The target, a PsbP C-terminal domain-containing protein from Devosia sp. Root635: MENRAMTPARLTAVILFSVLATADGYAAPFQDPRSGIRVDVGDAYAIASEPVAGQPDASMIFINPRDTRHPFVPDSQTPMCVFTQWPDADFASMTQAEIDADAPNWPADIVADMAGTAALESAAPFEHQGLAGMEVVTRLTQSVTNEDYLVFFALATPAGRASLACAATDETLADALPVYRRVRDGITLPQ

The starting design, a 94-residue minibinder: RRRFRFGRFVLIRLGIALLNSAVSKYLKRNDDDDDDVDDLEEFLEQFFNSPDFKSFVSSVTKSDEEREFFIEFVKDRADTILEPLRELEEEEEE

The predicted pose of the binder on its target:
Amino acid sequence: MENRAMTPARLTAVILFSVLATADGYAAPFQDPRSGIRVDVGDAYAIASEPVAGQPDASMIFINPRDTRHPFVPDSQTPMCVFTQWPDADFASMTQAEIDADAPNWPADIVADMAGTAALESAAPFEHQGLAGMEVVTRLTQSVTNEDYLVFFALATPAGRASLACAATDETLADALPVYRRVRDGITLPQ
Amino acid sequence: RRRFRFGRFVLIRLGIALLNSAVSKYLKRNDDDDDDVDDLEEFLEQFFNSPDFKSFVSSVTKSDEEREFFIEFVKDRADTILEPLRELEEEEEE
Repeated sequence: MENRAMTPARLTAVILFSVLATADGYAAPFQDPRSGIRVDVGDAYAIASEPVAGQPDASMIFINPRDTRHPFVPDSQTPMCVFTQWPDADFASMTQAEIDADAPNWPADIVADMAGTAALESAAPFEHQGLAGMEVVTRLTQSVTNEDYLVFFALATPAGRASLACAATDETLADALPVYRRVRDGITLPQ
Repeated sequence: RRRFRFGRFVLIRLGIALLNSAVSKYLKRNDDDDDDVDDLEEFLEQFFNSPDFKSFVSSVTKSDEEREFFIEFVKDRADTILEPLRELEEEEEE
């Protein structure tokens, strides 16, 4: 007979499972049947996939260290990284070369969309599966969350847009970036 | 130029972080073993009605459409967190 409410440790454990979006979690490698995205980031991570509320054609894939808290944001229950993709007819008439040529503009586009809530910290191009991408680090200028930075890895194809988004603090950004780049490298978009 | 629209990616990531920051604050405010799911749910309701939440939503959204998406997303994530906790609590009460 339970004589008391759920303990803080049990509450924390269930919240972590809920944030992973599945009761079982998936070990890498993982293939998301909705999006066709493959995630191969090693056995240190658990992978979960969900639809996006309010956007039925979009997908989210959560990527967390197995059985640990967020390694780079202390006391956080936030998923370490979330990969999001959805179809986007805006690019459907463009070639991949035209989309890739636009990528240098994406850091400014991200900052514009964050207007007043973040500043650009850095931007760096990368190549992934022959696609041009942008690593965009933004520093948040508000205090409601316990994250100092959002790190975006943005890609696009004629089929749609994709972004891996991860978080860090002032103290952890330098250590986090190499880890996040390895997570990015383990994601395969369908061709 | 066609602009790469990041508003939804940003909103998804911020919504997850915002909700989980609120839950983390709840867990850190009191090490009281008498906490239950109704206490967490009440805390989250107060958070959703708070000036901090409303100010944050206004600062990160640019249209009524974005605001509705963000609020729906965050509240849906809260329900996703609360539902398994209620099921576990009901099982333990038997």

The site spans target strands bearing Phe62, Trp86 and Phe152, a helix with acidic Asp109 and Asp113, a patch from Glu50 to Gly54, and a largely hydrophobic helix around Ile15. None of these binders has been made or tested, so structures and outcomes alike are computed. Each step alters the current lead, meaning the best design so far.

Binder Thr80 grazes target Ser18 and Glu50. Does glutamine in place of Thr80 weaken binding?

Prediction: No, modelled binding is stronger than for the starting design, and this variant becomes the current lead. Gln80 only brushes target Glu50 and Ala53, so its contacts do not explain the gain.

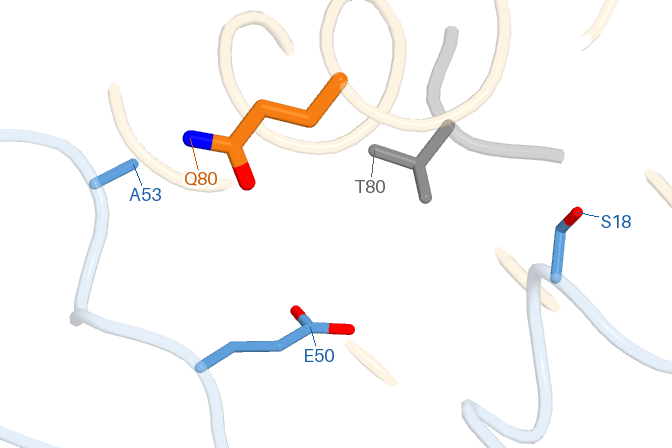
Glutamine (orange) in place of binder Thr80 (gray), with target Ser18, Glu50 and Ala53 (blue). These views use one predicted model apiece and draw its polar contacts as dashes; the text follows the consensus of the predictions, so the two can differ.

Binder Phe6 rests against target Trp106, Ile110, Ala154 and Arg161, and binder Arg8 against target Trp86. Could valine in place of Phe6, with methionine in place of Arg8, boost binding?

Prediction: No, predicted binding stays about level, and the current lead stands. Val6 meets target Ile110, Met114 and Phe152 and keeps a backbone hydrogen bond to Asp113, while Met8 still touches target Trp86. The new nonpolar contacts may offset those lost.

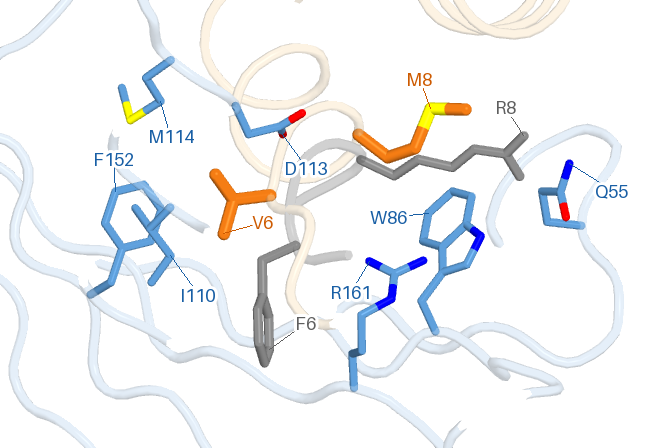
Valine and methionine in place of binder Phe6 and Arg8, with target Trp86, Ile110, Met114 and Phe152.

Binder Leu14 and Ser24 lightly touch target Leu150 and Gln77, respectively. Is it true, as a colleague thinks, that glutamine in place of Leu14, with alanine in place of Ser24, weakens binding?

Prediction: No, computed binding is comparable, and neither change is kept. Gln14 hydrogen-bonds to the backbone of target Gln142, and Ala24 settles against target Gln77. The old side chains probably had little contact to lose.

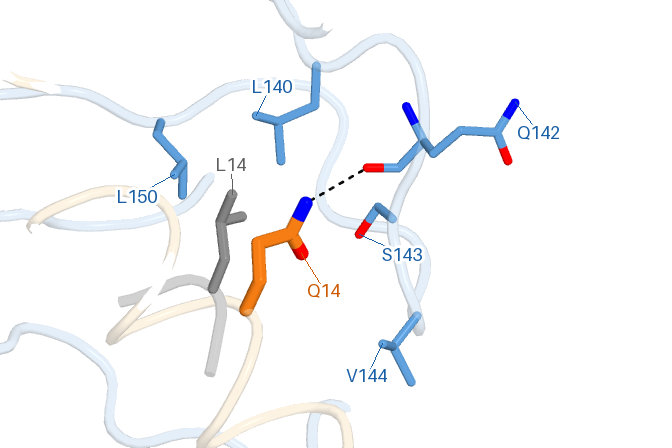
Glutamine in place of binder Leu14, with target Gln142, Val144 and Leu150.

Binder Arg3 forms salt bridges with target Asp109 and Asp113, and binder Phe73 lies against target Val52 and Met60. Is asparagine in place of Arg3, with lysine in place of Phe73, expected to increase affinity?

Prediction: No, a large decrease is expected, and the pair is dropped. No reliable binding arrangement emerges, so the new contacts are unknown. Removing a charge near the aspartates and adding one beside nonpolar residues could each contribute.

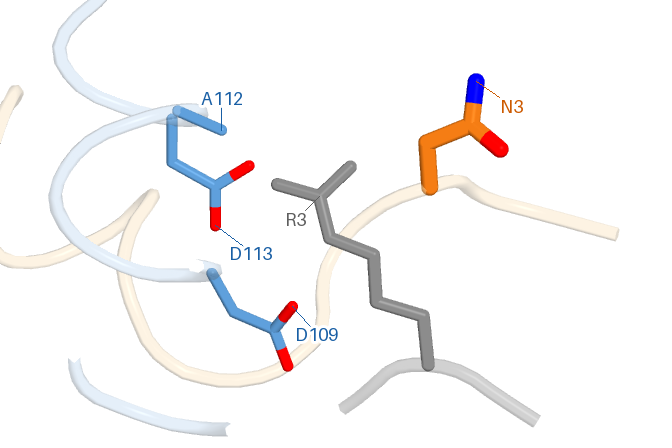
Asparagine in place of binder Arg3, overlaid on the earlier design's pose, with target Asp109, Ala112 and Asp113.

Besides its salt bridges, binder Arg3 hydrogen-bonds to the backbone of target Asp109. How does predicted affinity respond to glycine in place of Arg3?

Prediction: It falls, so arginine stays. Gly3 makes no lasting target contact, and neighboring Phe4 loses target Met94, Ile99 and Asp102. The lost charge and a more flexible loop are plausible causes.

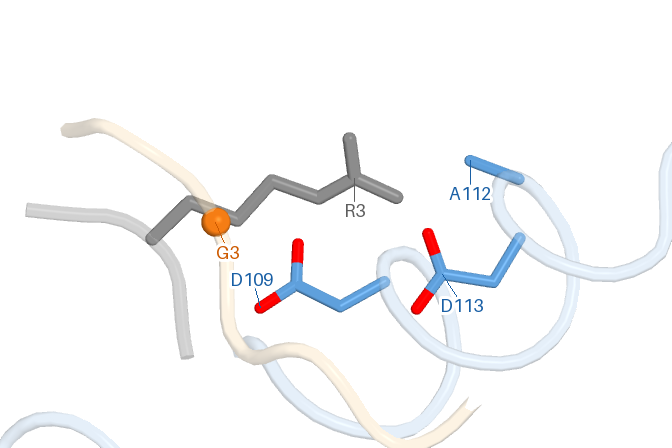
Glycine in place of binder Arg3, with target Asp109, Ala112 and Asp113.

The ring of binder Phe73 meets target Val52 and Met60. Would leucine in place of Phe73 make the binder better?

Prediction: Probably not; it looks worse and is set aside. Leu73 only skims target Ala53 and Met60, suggesting that this patch needs reach as well as hydrophobicity.

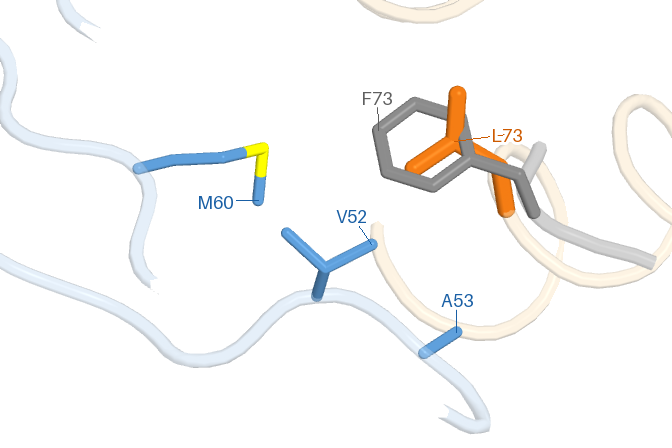
Leucine in place of binder Phe73, with target Val52, Ala53 and Met60.

Binder Arg77 forms a salt bridge with target Glu50 and leans on target Phe62. Does methionine in place of Arg77 weaken binding?

Prediction: Yes, modelled binding is weaker, and the current lead stands. Met77 still reaches target Phe62, but the binder shifts position. The likely cost is the salt bridge, which a neutral side chain cannot form.

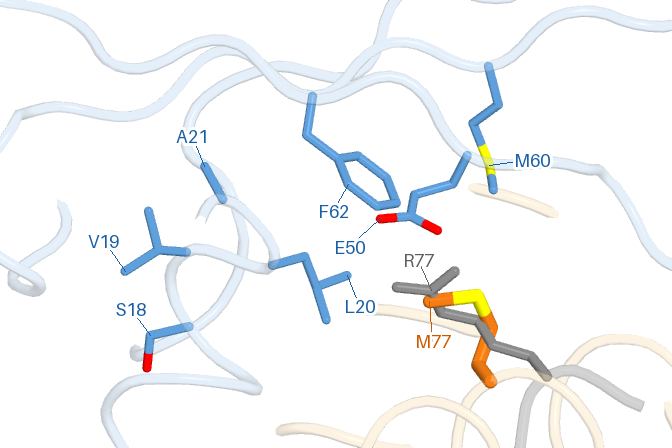
Methionine in place of binder Arg77, with target Ser18, Glu50 and Phe62.

Binder Phe73 contacts target Val52 and Met60, and binder Ile81 contacts target Ser18 and Val19. Could serine in place of Phe73, with valine in place of Ile81, boost binding?

Prediction: No, predicted binding drops sharply, and neither change is kept. Ser73 has no stable target partner, while Val81 meets target Ile15. Losing the ring probably hurts, as the leucine variant suggests, but the valine's share is unknown.

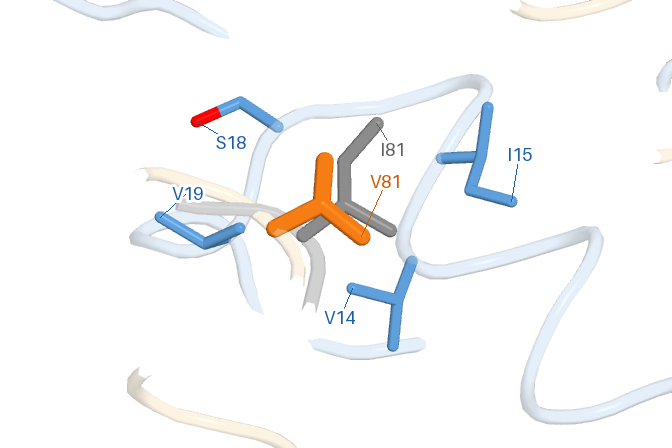
Valine in place of binder Ile81, with target Ile15, Ser18 and Val19.

Binder Phe9 sits among target Thr84, Trp86, Arg161, Ala162 and Ser163, and binder Glu92 pairs its charge with target Arg10. Is it true, as a colleague suspects, that valine in place of Phe9, with leucine in place of Glu92, weakens binding?

Prediction: Yes, computed binding is poorer, and the pair is dropped. The binder shifts, Val9 touches target Phe152 instead, and Leu92 holds no steady contact. The lost ring, the lost salt bridge or both may be responsible.

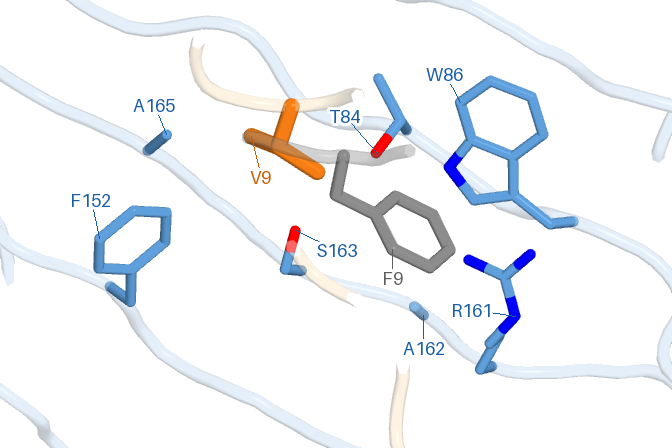
Valine in place of binder Phe9, with target Thr84, Trp86, Phe152 and Arg161.

Binder Leu27 nestles against target Thr12, Ile15 and Leu16. Is aspartate in place of Leu27 expected to increase affinity?

Prediction: No, a decrease is expected, so leucine stays. Asp27 merely grazes target Ala9. A short, charged side chain probably suits this greasy helix face poorly, since shedding its surrounding water is costly.

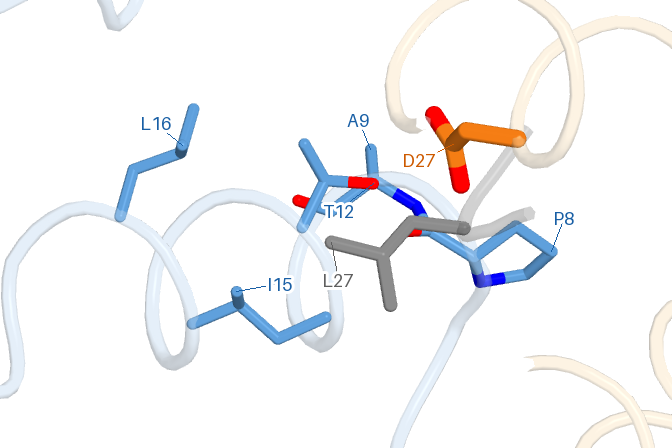
Aspartate in place of binder Leu27, with target Ala9, Thr12, Ile15 and Leu16.

Binder Leu85 meets the same target helix at Val14 and Ile15. What happens to predicted affinity with tryptophan in place of Leu85?

Prediction: It falls, and the change is discarded. Trp85 lies against target Leu11 and Ile15, while some distant contacts disappear, including the salt bridge from binder Arg2 to target Asp90. The bulky ring may disturb the fit.

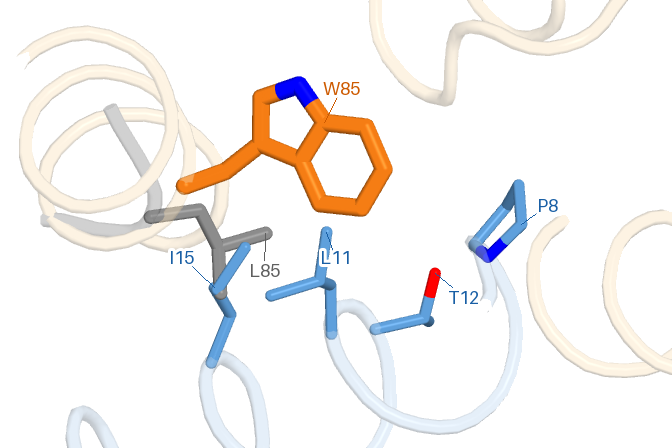
Tryptophan in place of binder Leu85, with the old binder overlaid on the new pose beside target Leu11, Thr12 and Ile15.

Binder Arg77 engages target Glu50 and Phe62. Would leucine in place of Arg77 make the binder better?

Prediction: Probably not; it looks worse, and the current lead stands. Leu77 makes no persistent target contact. Together with the methionine result, this suggests that a hydrophobic side chain is a poor substitute for the charge pair.

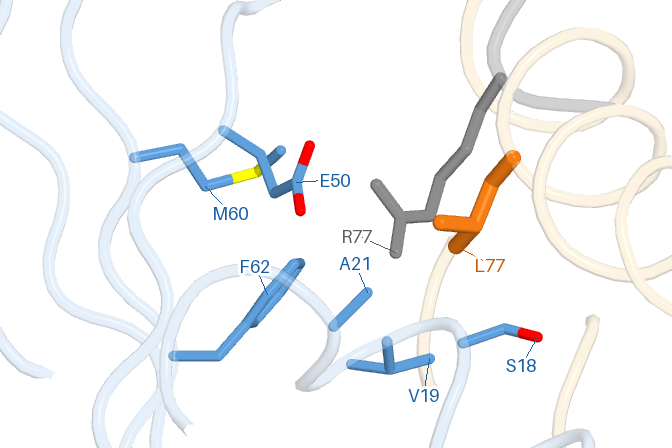
Leucine in place of binder Arg77, with target Glu50, Met60 and Phe62.

Binder Arg1 forms salt bridges with target Asp102 and Asp109, while binder Phe6 contacts target Trp106, Ile110, Ala154 and Arg161. Does histidine in place of Arg1, with tryptophan in place of Phe6, weaken binding?

Prediction: No, modelled binding is about unchanged, and neither change is kept. His1 finds no steady partner, while Trp6 retains the phenylalanine's contacts. Position 6 seems tolerant of size, though the paired changes could mask each other.

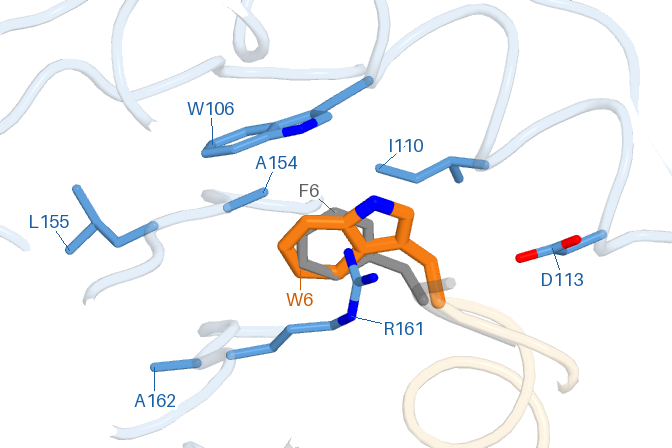
Tryptophan in place of binder Phe6, with target Trp106, Ile110, Ala154 and Arg161.

Binder Asn20 hydrogen-bonds to the backbone of target Val19 and Gln77. Could glutamine in place of Asn20 boost binding?

Prediction: No, predicted binding stays about level, so asparagine remains. Gln20 trades those bonds for packing against target Leu20, Gln77 and Thr78, perhaps a roughly even exchange.

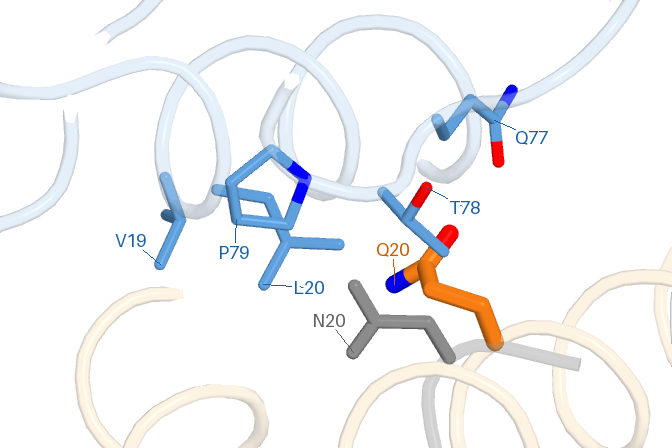
Glutamine in place of binder Asn20, with target Val19, Leu20, Gln77 and Thr78.

Binder Asp76 rests on target Ala53. Is it true, as a colleague believes, that glutamate in place of Asp76 gives poorer binding than the current lead?

Prediction: No, computed binding is comparable, and the change is not adopted. Glu76 keeps that contact and hydrogen-bonds to the backbone of target Gly54. The added bond may do little more than replace one to water.

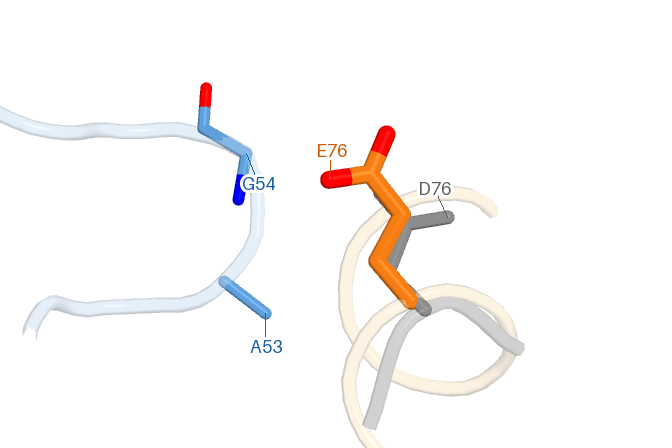
Glutamate in place of binder Asp76, with target Ala53 and Gly54.

Binder Arg13 forms a salt bridge with target Glu147 and touches target Leu150 and Ala165, while binder Leu88 brushes target Met6 and Val14. Is tyrosine in place of Arg13, with threonine in place of Leu88, expected to increase affinity?

Prediction: Yes, an increase is expected, and both changes join Gln80 in the current lead. Tyr13 fits against target Thr78, Val82, Leu150 and Ala167, while Thr88 has no lasting target contact. A ring may suit this mostly nonpolar patch better than a charge, but no variant isolates either change.

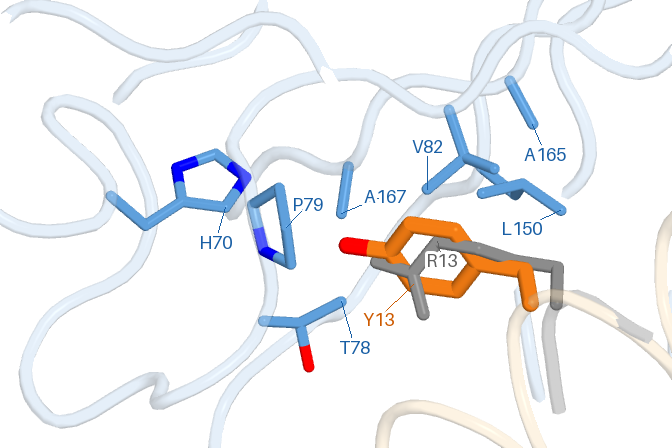
Tyrosine in place of binder Arg13, with target Thr78, Val82, Leu150 and Ala167.

Binder Arg1 pairs with target Asp102 and Asp109 and touches target Asn105, while binder Ser21 grazes target Val144. How does predicted affinity respond to histidine in place of Arg1, with alanine in place of Ser21?

Prediction: It holds roughly steady, and the current lead stands. His1 only brushes target Asp90, and Ala21 still grazes target Val144. Both variants carrying His1 suggest that these salt bridges at the chain's tip add little.

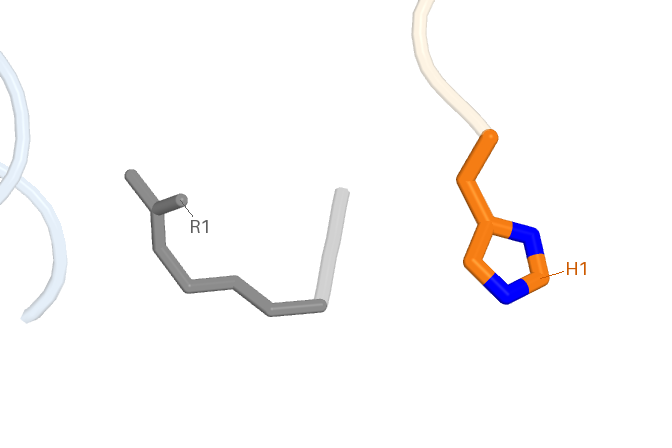
Histidine in place of binder Arg1, with the old binder overlaid on the new pose and no target residue near enough to draw.

The best design overall: RRRFRFGRFVLIYLGIALLNSAVSKYLKRNDDDDDDVDDLEEFLEQFFNSPDFKSFVSSVTKSDEEREFFIEFVKDRADQILEPLRETEEEEEE

It carries glutamine in place of Thr80, tyrosine in place of Arg13 and threonine in place of Leu88. It is predicted to be far better than the start, with a confidently modelled interface. Here binder Gln80 hydrogen-bonds to target Glu50 and the backbone of target Pro51, bonds not seen when it first appears.

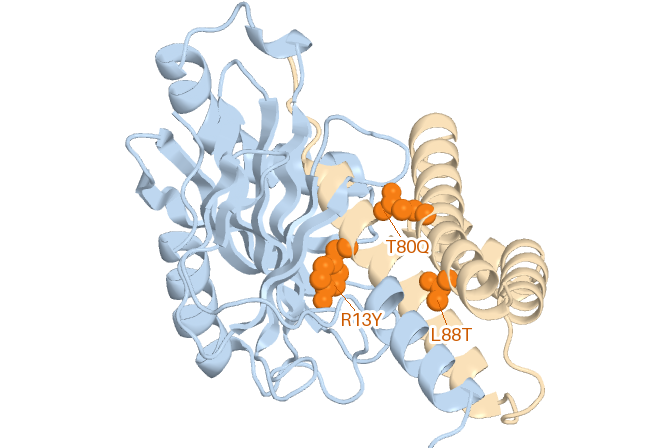
The final complex, with the target pale blue, the binder pale orange and side chains that differ from the start as orange spheres.

For this target, the predictions favor a broad nonpolar interface supported by particular charges. On the binder, that means phenylalanine at 73, leucines at 27 and 85 against the target's hydrophobic helix, arginine at 3 near target Asp109, and arginine at 77 with glutamine at 80 near target Glu50. With less certainty, because the evidence comes from paired changes, they favor aromatic rings at binder positions 9 and 13 over the target's strands, along with binder Thr88 and Glu92. Binder position 6 appears to accept hydrophobic side chains of varied size, and positions 1, 20 and 76 show some latitude.

The predictions argue against shrinking binder Phe73 or making it polar, removing the charge from Arg3 or Arg77, putting an acid at 27, and crowding position 85 with tryptophan.